The target was the PTS EIIA type-2 domain of the mannitol-specific PTS system EIICBA component from Escherichia coli.

Target sequence: FKLGAENIFLGRKAATKEEAIRFAGEQLVKGGYVEPEYVQAMLDREKLTPTYLGESIAVPHGTVEAKDRVLKTGVVFCQYPEGVRFGEEEDDIARLVIGIAARNNEHIQVITSLTNALDDESVIERLAHTTSVDEVLELLAGR

Starting antibody Fv, with the heavy and light chains each numbered sequentially: VH: QVQLVQSGAEVKKPGASVKVSCKAFGYKFIKYDIHWVRQAPGQGLEWVGWIDIYRDKTNYAQKFQGRVTMTRDTSISTAYMELSRLRSDDTAVYYCARSIQIDFPLMIWGQGTMVTVSS VL: DIQMTQSPSSVSASVGDRVTIACRASESLRGEFNWYQQRPGKAPQLLIYANDDLESGVPSRFSGSGSGTDFTLTINSLQPEDFATYYCQQHRGYRATFGGGTKLEIK

Predicted starting complex, target first:
């Protein structure tokens, strides 16, 4: 996947996963990736099952019905150093909330690339605490 | 190479149990779910259930409640399906299949395990 | 559980024909709908997901359509490799079900 510095948001805090999902969706709107209705579609999707992948990573995205609201494929990388609860278990805490908008069957490719890039615990720890946008770009480069 | 490799064919008598294994290769096992699907000879696909590998939570088709148990051992990247009180109509090929999350399709399938139940 | 009714159960057709296969769900779906192809002796393979999105490597002669409760798989200009059994599937929530299958046979 491709991630630009303009889509990286470090040092965020949120009380609920809905707040974090709404922020990610709003940044996707501002970046021209989705129409405004996609934000609610992301919230609706999260109600079906949590998008938490384990290891501090959540991947909020819209319902399948909202795919016509996606204007171009993109991600927003949102860092929550203190964590946001994203699942049913006590330790389902996301520090990396990566909002996804995808066209043309790209959802699977985007999530697969993210899991490959984020398979190293030491990389996840650096991403969860870095204050450097350039470090995020470097750690995720090549994947 | 992302792949799922299942244990070999089993022949069982009615009343016995069978435990089929599904070993994952080439990906981070805890990040994906495993489904089990069976197919009796000459018949269609029948969903048996799934397991959330990360959370160790399961959901089974109503038909199999009380007879099926799905487990996993994350230390060896292996999922299991155990079916008890076998009957002759449990004769089928049993597939494991992987999904990214429940709202995604079954993209990676194991080769299948033939379970034959006969007296 | 959501019931999936697939029709017809079998179709005889010739190479070059256009074939349409239908699937009906007992409850409305919000895109949790897929089509699988199964060739004899092989595991099923994903063909179409999310109602109408083609999996990578699937020829454009395959298309999906429909929403809610009624879904259609269309194969334009059948090729010899398309003679297989096709299954629809729903996967809403934590549960899934398959349709009964449609066997596509060469005439």
């Amino acid at each position: 996947f491709k991630l630009g510095a303009e889509n990286i948001f470090l040092g965020r805090k949120a009380a609920t996963k809905e707040e974090a999902i709404r922020f990610a969706g709003e940044q996707l709107v501002k970046g021209g990736y989705v129409e405004p209705e996609y934000v609610q579609a992301m919230l609706d999707r999260e109600k079906l099952t949590p998008t938490y992948l384990g290891e501090s990573i959540a991947v909020p995205h819209g319902t399948v019905e909202a795919k016509d609201r996606v204007l171009k494929t993109g991600v927003v990388f949102c860092q929550y150093p203190e964590g946001v609860r994203f699942g049913e278990e006590e330790d389902d805490i996301a520090r990396l909330v990566i909002g996804i908008a995808a066209r043309n069957n790209e959802h699977i490719q985007v999530i697969t690339s993210l899991t490959n890039a984020l398979d190293d615990e030491s990389v996840i720890e650096r991403l969860a605490h870095t204050t450097s946008v350039d470090e995020v770009l470097e750690l995720l480069a090549g994947r | 190479q992302v792949q799922l490799v299942q244990s070999g064919a089993e022949v069982k008598k009615p009343g016995a149990s069978v435990k089929v294994s599904c070993k994952a290769f080439g990906y981070k096992f805890i990040k994906y779910d495993i489904h089990w699907v069976r197919q009796a000879p000459g018949q269609g696909l029948e969903w048996v259930g799934w397991i959330d590998i990360y959370r160790d939570k399961t959901n089974y088709a109503q038909k199999f409640q009380g007879r099926v148990t799905m487990t996993r051992d994350t230390s060896i990247s292996t999922a299991y399906m155990e079916l008890s009180r076998l009957r002759s109509d449990d004769t089928a090929v049993y597939y494991c299949a992987r999904s990214i999350q429940i709202d995604f399709p079954l993209m990676i399938w194991g080769q299948g395990t033939m379970v034959t139940v006969s007296s | 559980d959501i019931q999936m009714t697939q029709s017809p159960s079998s179709v005889s057709a010739s190479v070059g024909d256009r074939v349409t296969i239908a699937c009906r769900a007992s409850e409305s779906l919000r895109g949790e709908f897929n089509w699988y192809q199964q060739r004899p002796g092989k595991a099923p393979q994903l063909l179409i997901y999310a109602n109408d999105d083609l999996e990578s490597g699937v020829p454009s002669r395959f298309s999906g359509s429909g929403s809610g409760t009624d879904f259609t798989l269309t194969i334009n200009s059948l090729q010899p490799e398309d003679f297989a059994t096709y299954y629809c599937q729903q996967h809403r929530g934590y549960r899934a079900t398959f349709g009964g299958g449609t066997k596509l046979e060469i005439k």

All structures and binding outcomes here are computational predictions, and none was measured.

The first mutant, heavy R55Y with light R30N, was predicted to be severely damaging relative to the starting design, which served as the reference. Heavy Arg55 had formed a salt bridge with target Asp92, as had light Arg30 with target Glu65. The model could not place the mutant reliably on the target. Lost charge pairing was a plausible cause, though neither replacement was tested alone.

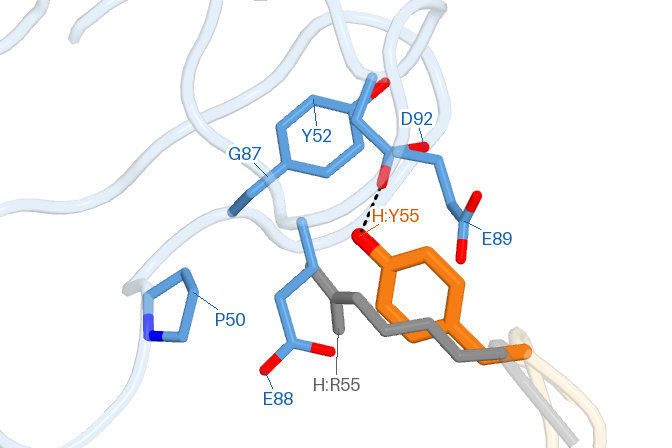
Heavy R55Y near target Tyr52, Glu88, Glu89 and Asp92, with the old side chain in gray, the new one in orange and target residues in blue. Here and below, any dashes link polar atoms that lie close in one sampled model; the text counts only contacts that most of the models share.

Light A50T with light D53Q was probably less likely to bind, by the model. In the reference, target Lys67 hydrogen-bonded to the light Ala50 backbone and formed a salt bridge with light Asp53. The mutant shifted and released that lysine. Light Thr50 rested against target Val64, while light Gln53 bonded to the backbone of target Asn104.

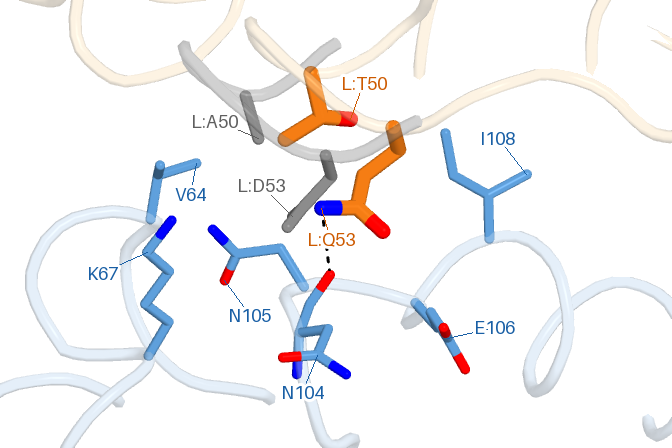
Light A50T and D53Q with target Val64, Lys67, Asn104 and Asn105.

Light D53Q alone was expected to hurt, with some doubt. The pose shifted, and the glutamine again traded the salt bridge to target Lys67 for a hydrogen bond to the target Asn104 backbone, while staying against Asn105. The probable setback in the preceding mutant therefore did not require light A50T.

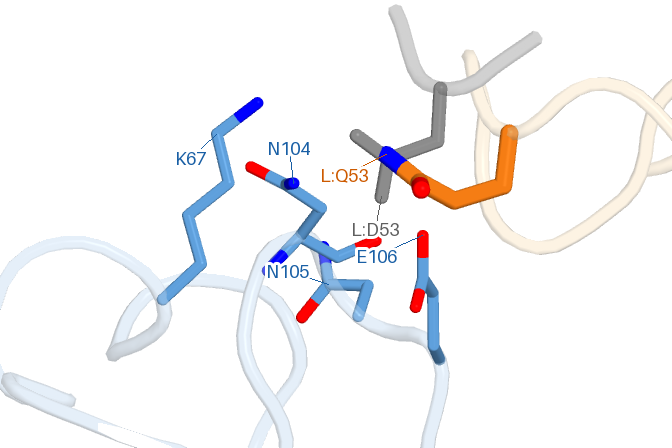
Light D53Q beside target Lys67, Asn104 and Asn105.

Heavy K31D was predicted to destabilize the complex greatly. This CDR-H1 lysine had lain against target Leu53, bonded to the Gly54 backbone and paired with Glu55. No dependable binding pose emerged for the mutant. Aspartate presumably put a negative charge beside the target's glutamate and was too short to keep the other contacts.

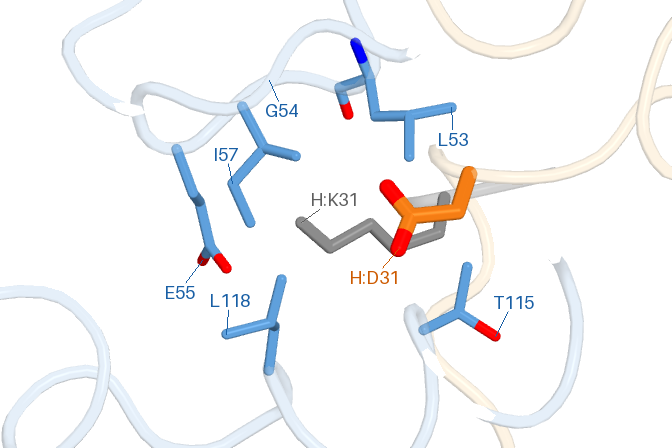
Heavy K31D with target Leu53, Gly54 and Glu55.

Heavy K28N combined with heavy D103W was predicted to be tolerated, about matching the reference. In a shifted pose, heavy Asn28 lacked the lysine's salt bridge to target Glu55 but added a hydrogen bond to the target Asp119 side chain. Heavy Trp103 gave up the aspartate's salt bridge to target Arg45, instead covering target Thr51, Leu53 and His61 and bonding to the Pro50 backbone. Gains and losses may have cancelled.

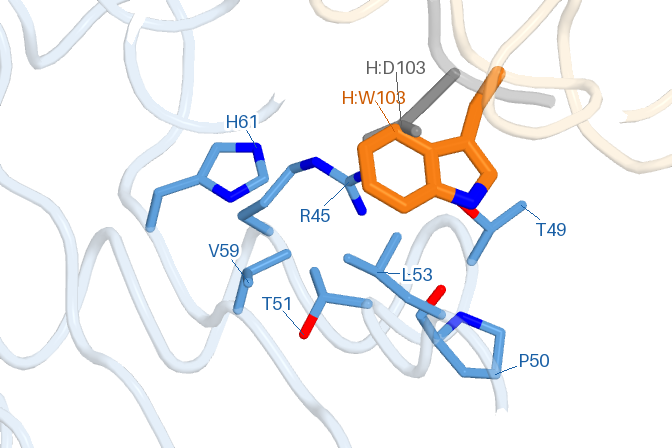
Heavy D103W near target Arg45, Pro50, Thr51, Leu53 and His61, with the old binder laid onto the new pose.

The pairing of heavy Q101A and light Y49S was expected to hurt. Heavy Gln101 had hydrogen-bonded to target Arg45 and the Thr51 backbone, whereas alanine only grazed that surface. Light Ser49 bonded to target Asn105 but lost the tyrosine's packing against Asn105 and Ile108. Heavy Lys31 also lost its salt bridge to target Glu55. Shrinking both side chains together may have loosened the wider interface.

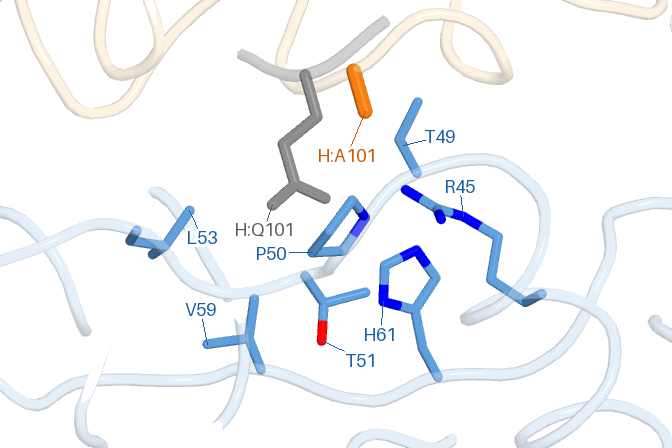
Heavy Q101A with target Arg45, Thr49 and Thr51.

With heavy F104Y and light G93R, the antibody was about as likely to bind as the reference, by the model. Heavy Phe104 had nestled among target His61, His107, Ile108 and Ile111. Tyrosine kept part of that packing and hydrogen-bonded to the histidines. Light Arg93 reached target Leu48, Thr49 and Glu88, where glycine had made no lasting contact, yet the added contacts brought no net predicted gain.

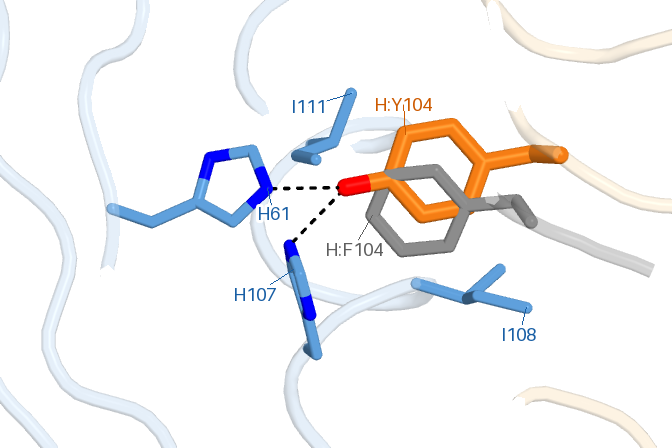
Heavy F104Y among target His61, His107, Ile108 and Ile111.

Light Y49S with light D53N was predicted to be tolerated, with little change. The pose shifted, and light Ser49, a framework residue, merely brushed target Ile108. Light Asn53 lost the salt bridge to target Lys67 but bonded to target Gln109 and the Asn105 backbone. Neither the tyrosine nor that salt bridge appeared indispensable, perhaps because asparagine found compensating bonds that the longer glutamine had not.

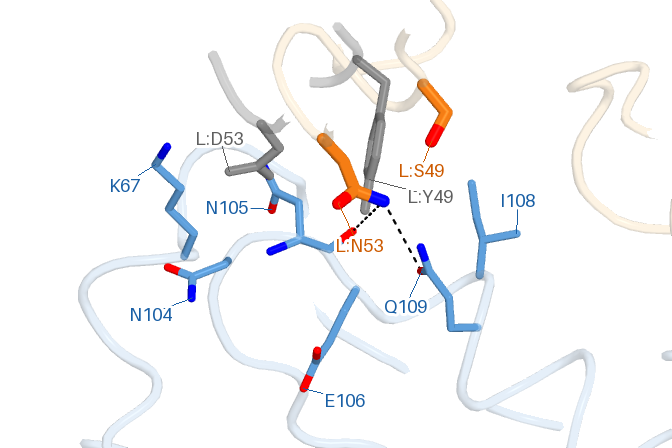
Light Y49S and D53N with target Lys67, Asn105, Ile108 and Gln109.

Heavy F104Y together with light Y94R was predicted to be probably damaging. Light Arg94 kept the tyrosine's contact with target Thr49 and added bonds to target Glu88 and the Leu48 backbone. Heavy Tyr104 hydrogen-bonded to target His61, while heavy Asp103 lost its own bond to that histidine. Since heavy F104Y had been tolerated with another partner, suspicion fell on light Y94R or on the combination.

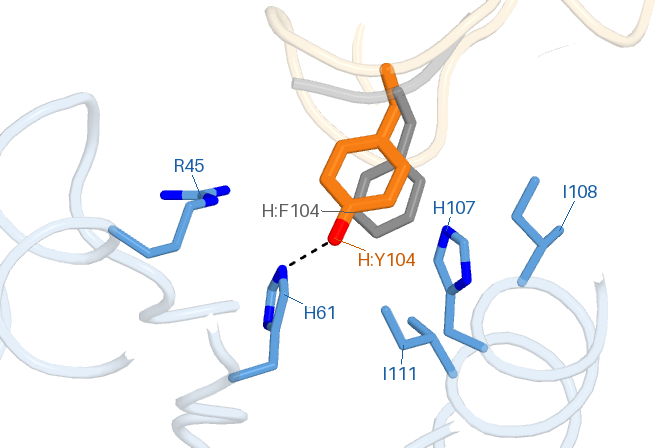
Heavy F104Y near target Arg45, His61, His107 and Ile111.

By the model, heavy K31L with heavy F104N was less likely to bind. Heavy Leu31 touched target Leu53 and Thr115 but could not pair with Glu55. Heavy Asn104 retained only target Ile108 from the patch that the phenylalanine ring had covered. The missing charge, the missing aromatic surface or both could have been responsible.

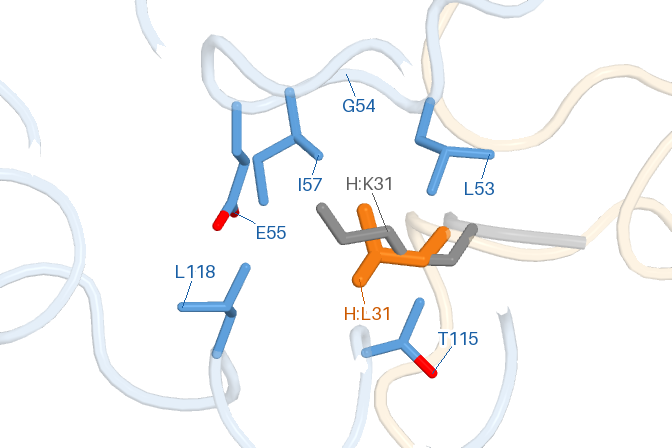
Heavy K31L with target Leu53, Glu55 and Thr115.

Heavy D103N plus heavy F104Y was expected neither to help nor to hurt. Heavy Asn103 bonded to target Thr49 in place of the aspartate's partners, Arg45 and His61, and heavy Tyr104 stayed against target Ile108 and Ile111. As with tryptophan at heavy 103, the salt bridge to target Arg45 could be given up in a paired replacement without a net predicted loss.

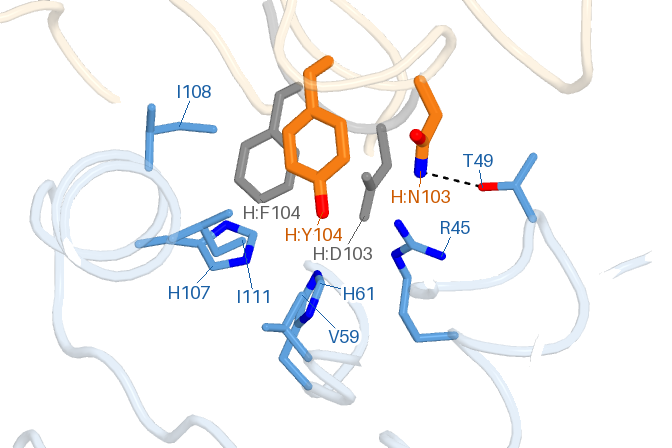
Heavy D103N and F104Y with target Arg45, Thr49, His61, Ile108 and Ile111.

Heavy K28R with light D52S was predicted to destabilize the complex. Although the pose shifted, heavy Arg28 reproduced the lysine's contacts with target Glu55 and Asp119. Light Ser52 offered target Lys67 a hydrogen bond where aspartate had made a salt bridge. That lost charge pair was the more obvious explanation, but the bulkier arginine could not be excluded.

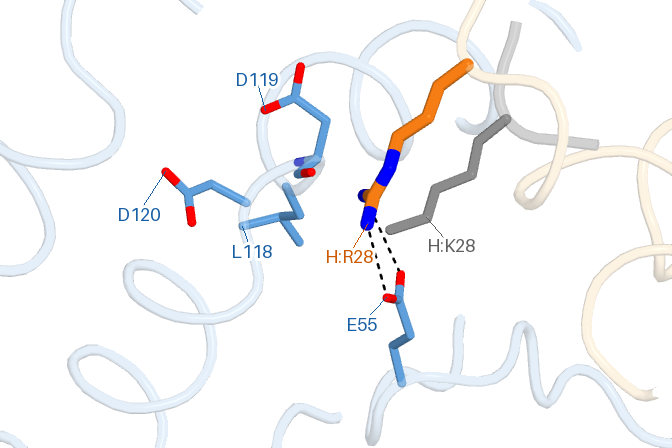
Heavy K28R beside target Glu55 and Asp119.

The single replacement heavy Y54L was predicted to be damaging. The CDR-H2 tyrosine had lain against target Tyr52 and Gly54, which leucine scarcely reached. Heavy Gln101 also lost its hydrogen bonds to target Arg45 and Thr51. A shorter, branched side chain apparently substituted poorly for the ring in this pose.

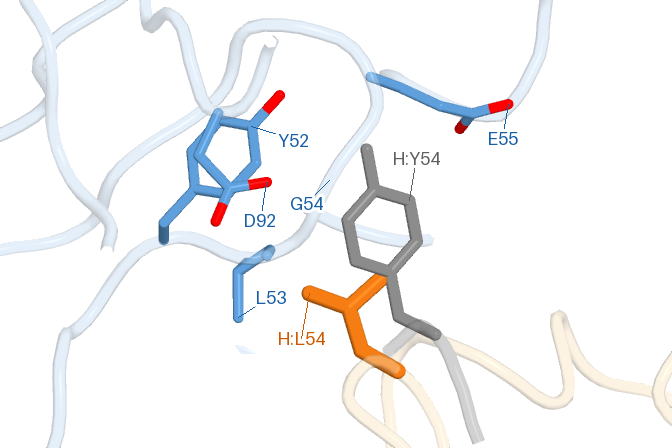
Heavy Y54L with target Tyr52, Leu53 and Gly54.

On its own, heavy K28N was predicted to be advantageous, and this mutant became the reference. Lysine had formed a salt bridge with target Glu55 and bonded to the Asp119 backbone. Asparagine hydrogen-bonded to the side chains of those acids, and heavy Lys31 gained packing against target Glu55. A compact amide may have fitted this spot better than a long, flexible cation. The result also suggested that heavy D103W had offset this benefit earlier.

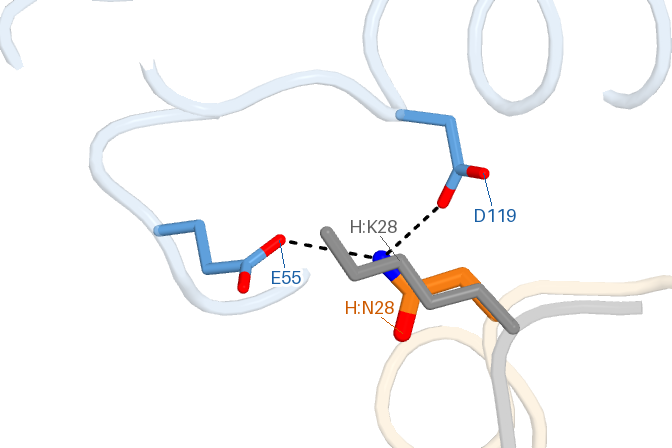
Heavy K28N beside target Glu55 and Asp119.

Added to that reference, heavy R55K and heavy Q101K were expected to help slightly, and both were carried forward. Heavy Arg55 had by then only rested against target Pro50, whereas lysine formed a salt bridge with target Asp92. Heavy Lys101 lost the glutamine's hydrogen bonds to target Arg45 and Thr51 but stayed against Leu53. The pose shifted, bringing heavy Lys31 against target Thr115 and Asp119. The small gain could not be assigned to either replacement.

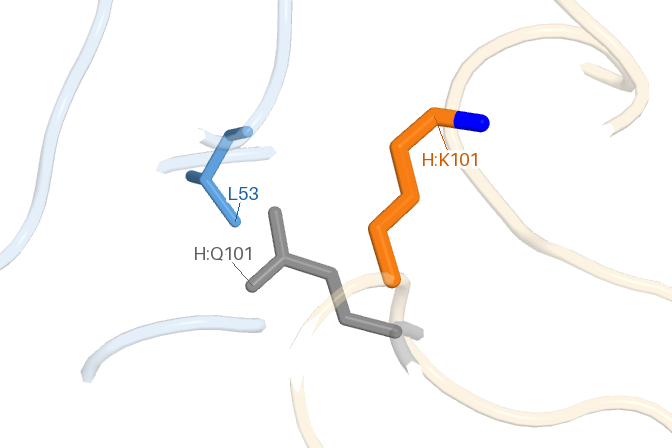
Heavy Q101K next to target Leu53, with the old binder laid onto the new pose.

Heavy I30R with heavy Y54N was predicted to stabilize the complex, and the mutant took over as the reference. Heavy Ile30 had hardly met target Glu55, but arginine formed a salt bridge with it. Heavy Tyr54, which had moved from target Tyr52 to Glu55, gave way to an asparagine with no persistent contact. The new charge pair was the likeliest source of the gain, though it was not isolated. The earlier shift may explain why the tyrosine could now be spared.

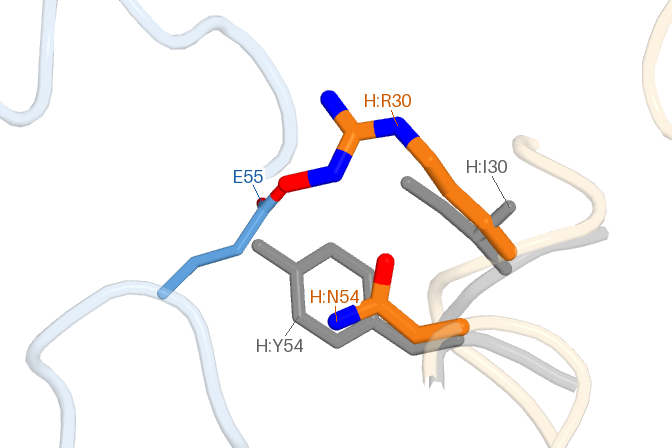
Heavy I30R and Y54N with target Glu55.

Heavy I102V left the antibody less likely to bind, by the model, and was not kept. The CDR-H3 isoleucine had sat against target Thr51, Leu53 and Ile111. Valine kept those partners, added target Val59 and made a backbone hydrogen bond to Arg45, so the local contacts did not explain the result. Farther away, heavy Lys31 lost its packing against target Glu55 and Asp119.

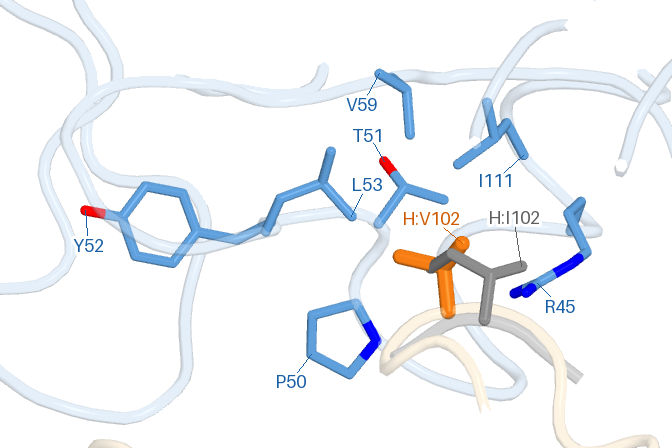
Heavy I102V among target Arg45, Thr51, Leu53, Val59 and Ile111.

The best design overall carried heavy K28N, I30R, Y54N, R55K and Q101K, with the light chain unchanged. By the model, it was far more likely to bind than the starting design, and its interface was predicted with confidence.

Final sequence: VH: QVQLVQSGAEVKKPGASVKVSCKAFGYNFRKYDIHWVRQAPGQGLEWVGWIDINKDKTNYAQKFQGRVTMTRDTSISTAYMELSRLRSDDTAVYYCARSIKIDFPLMIWGQGTMVTVSS VL: DIQMTQSPSSVSASVGDRVTIACRASESLRGEFNWYQQRPGKAPQLLIYANDDLESGVPSRFSGSGSGTDFTLTINSLQPEDFATYYCQQHRGYRATFGGGTKLEIK

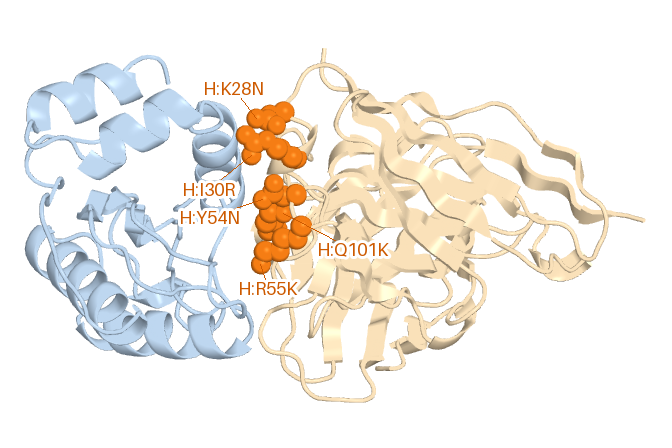
The whole final complex, with the target in pale blue, the binder in pale orange and the side chains that differ from the start as orange spheres.

The predictions favored positive side chains facing the target's acids: heavy Arg30 and Lys31 at Glu55, heavy Lys55 at Glu89 and Asp92, and light Arg30 at Glu65. Heavy 28 was an exception, where neutral asparagine against target Asp119 was preferred to lysine. Target Lys67 was met by light Asp52 and Asp53, although asparagine at light 53 was tolerated alongside light Y49S.

The favored design also covered the target's nonpolar surface at Leu53, Ile108 and Ile111 with heavy Ile100, Ile102, Pro105 and Met107, joined by light Tyr49. Isoleucine was preferred to valine at heavy 102. Mutants with an aromatic ring at heavy 104 could hold level, though that residue was not among the final contacts, and heavy 103 accepted quite different side chains in paired replacements.

The predictions argued most strongly against an acid at heavy 31 and against removing the positive charges at heavy 55 and light 30 together. They also disfavored leucine at heavy 54 in the starting pose, shrinking heavy 101 and light 49 together, and probably glutamine at light 53. Mutants that extended a CDR-L3 arginine toward target Glu88 showed no predicted gain, so a new salt bridge was not by itself enough to make a better design.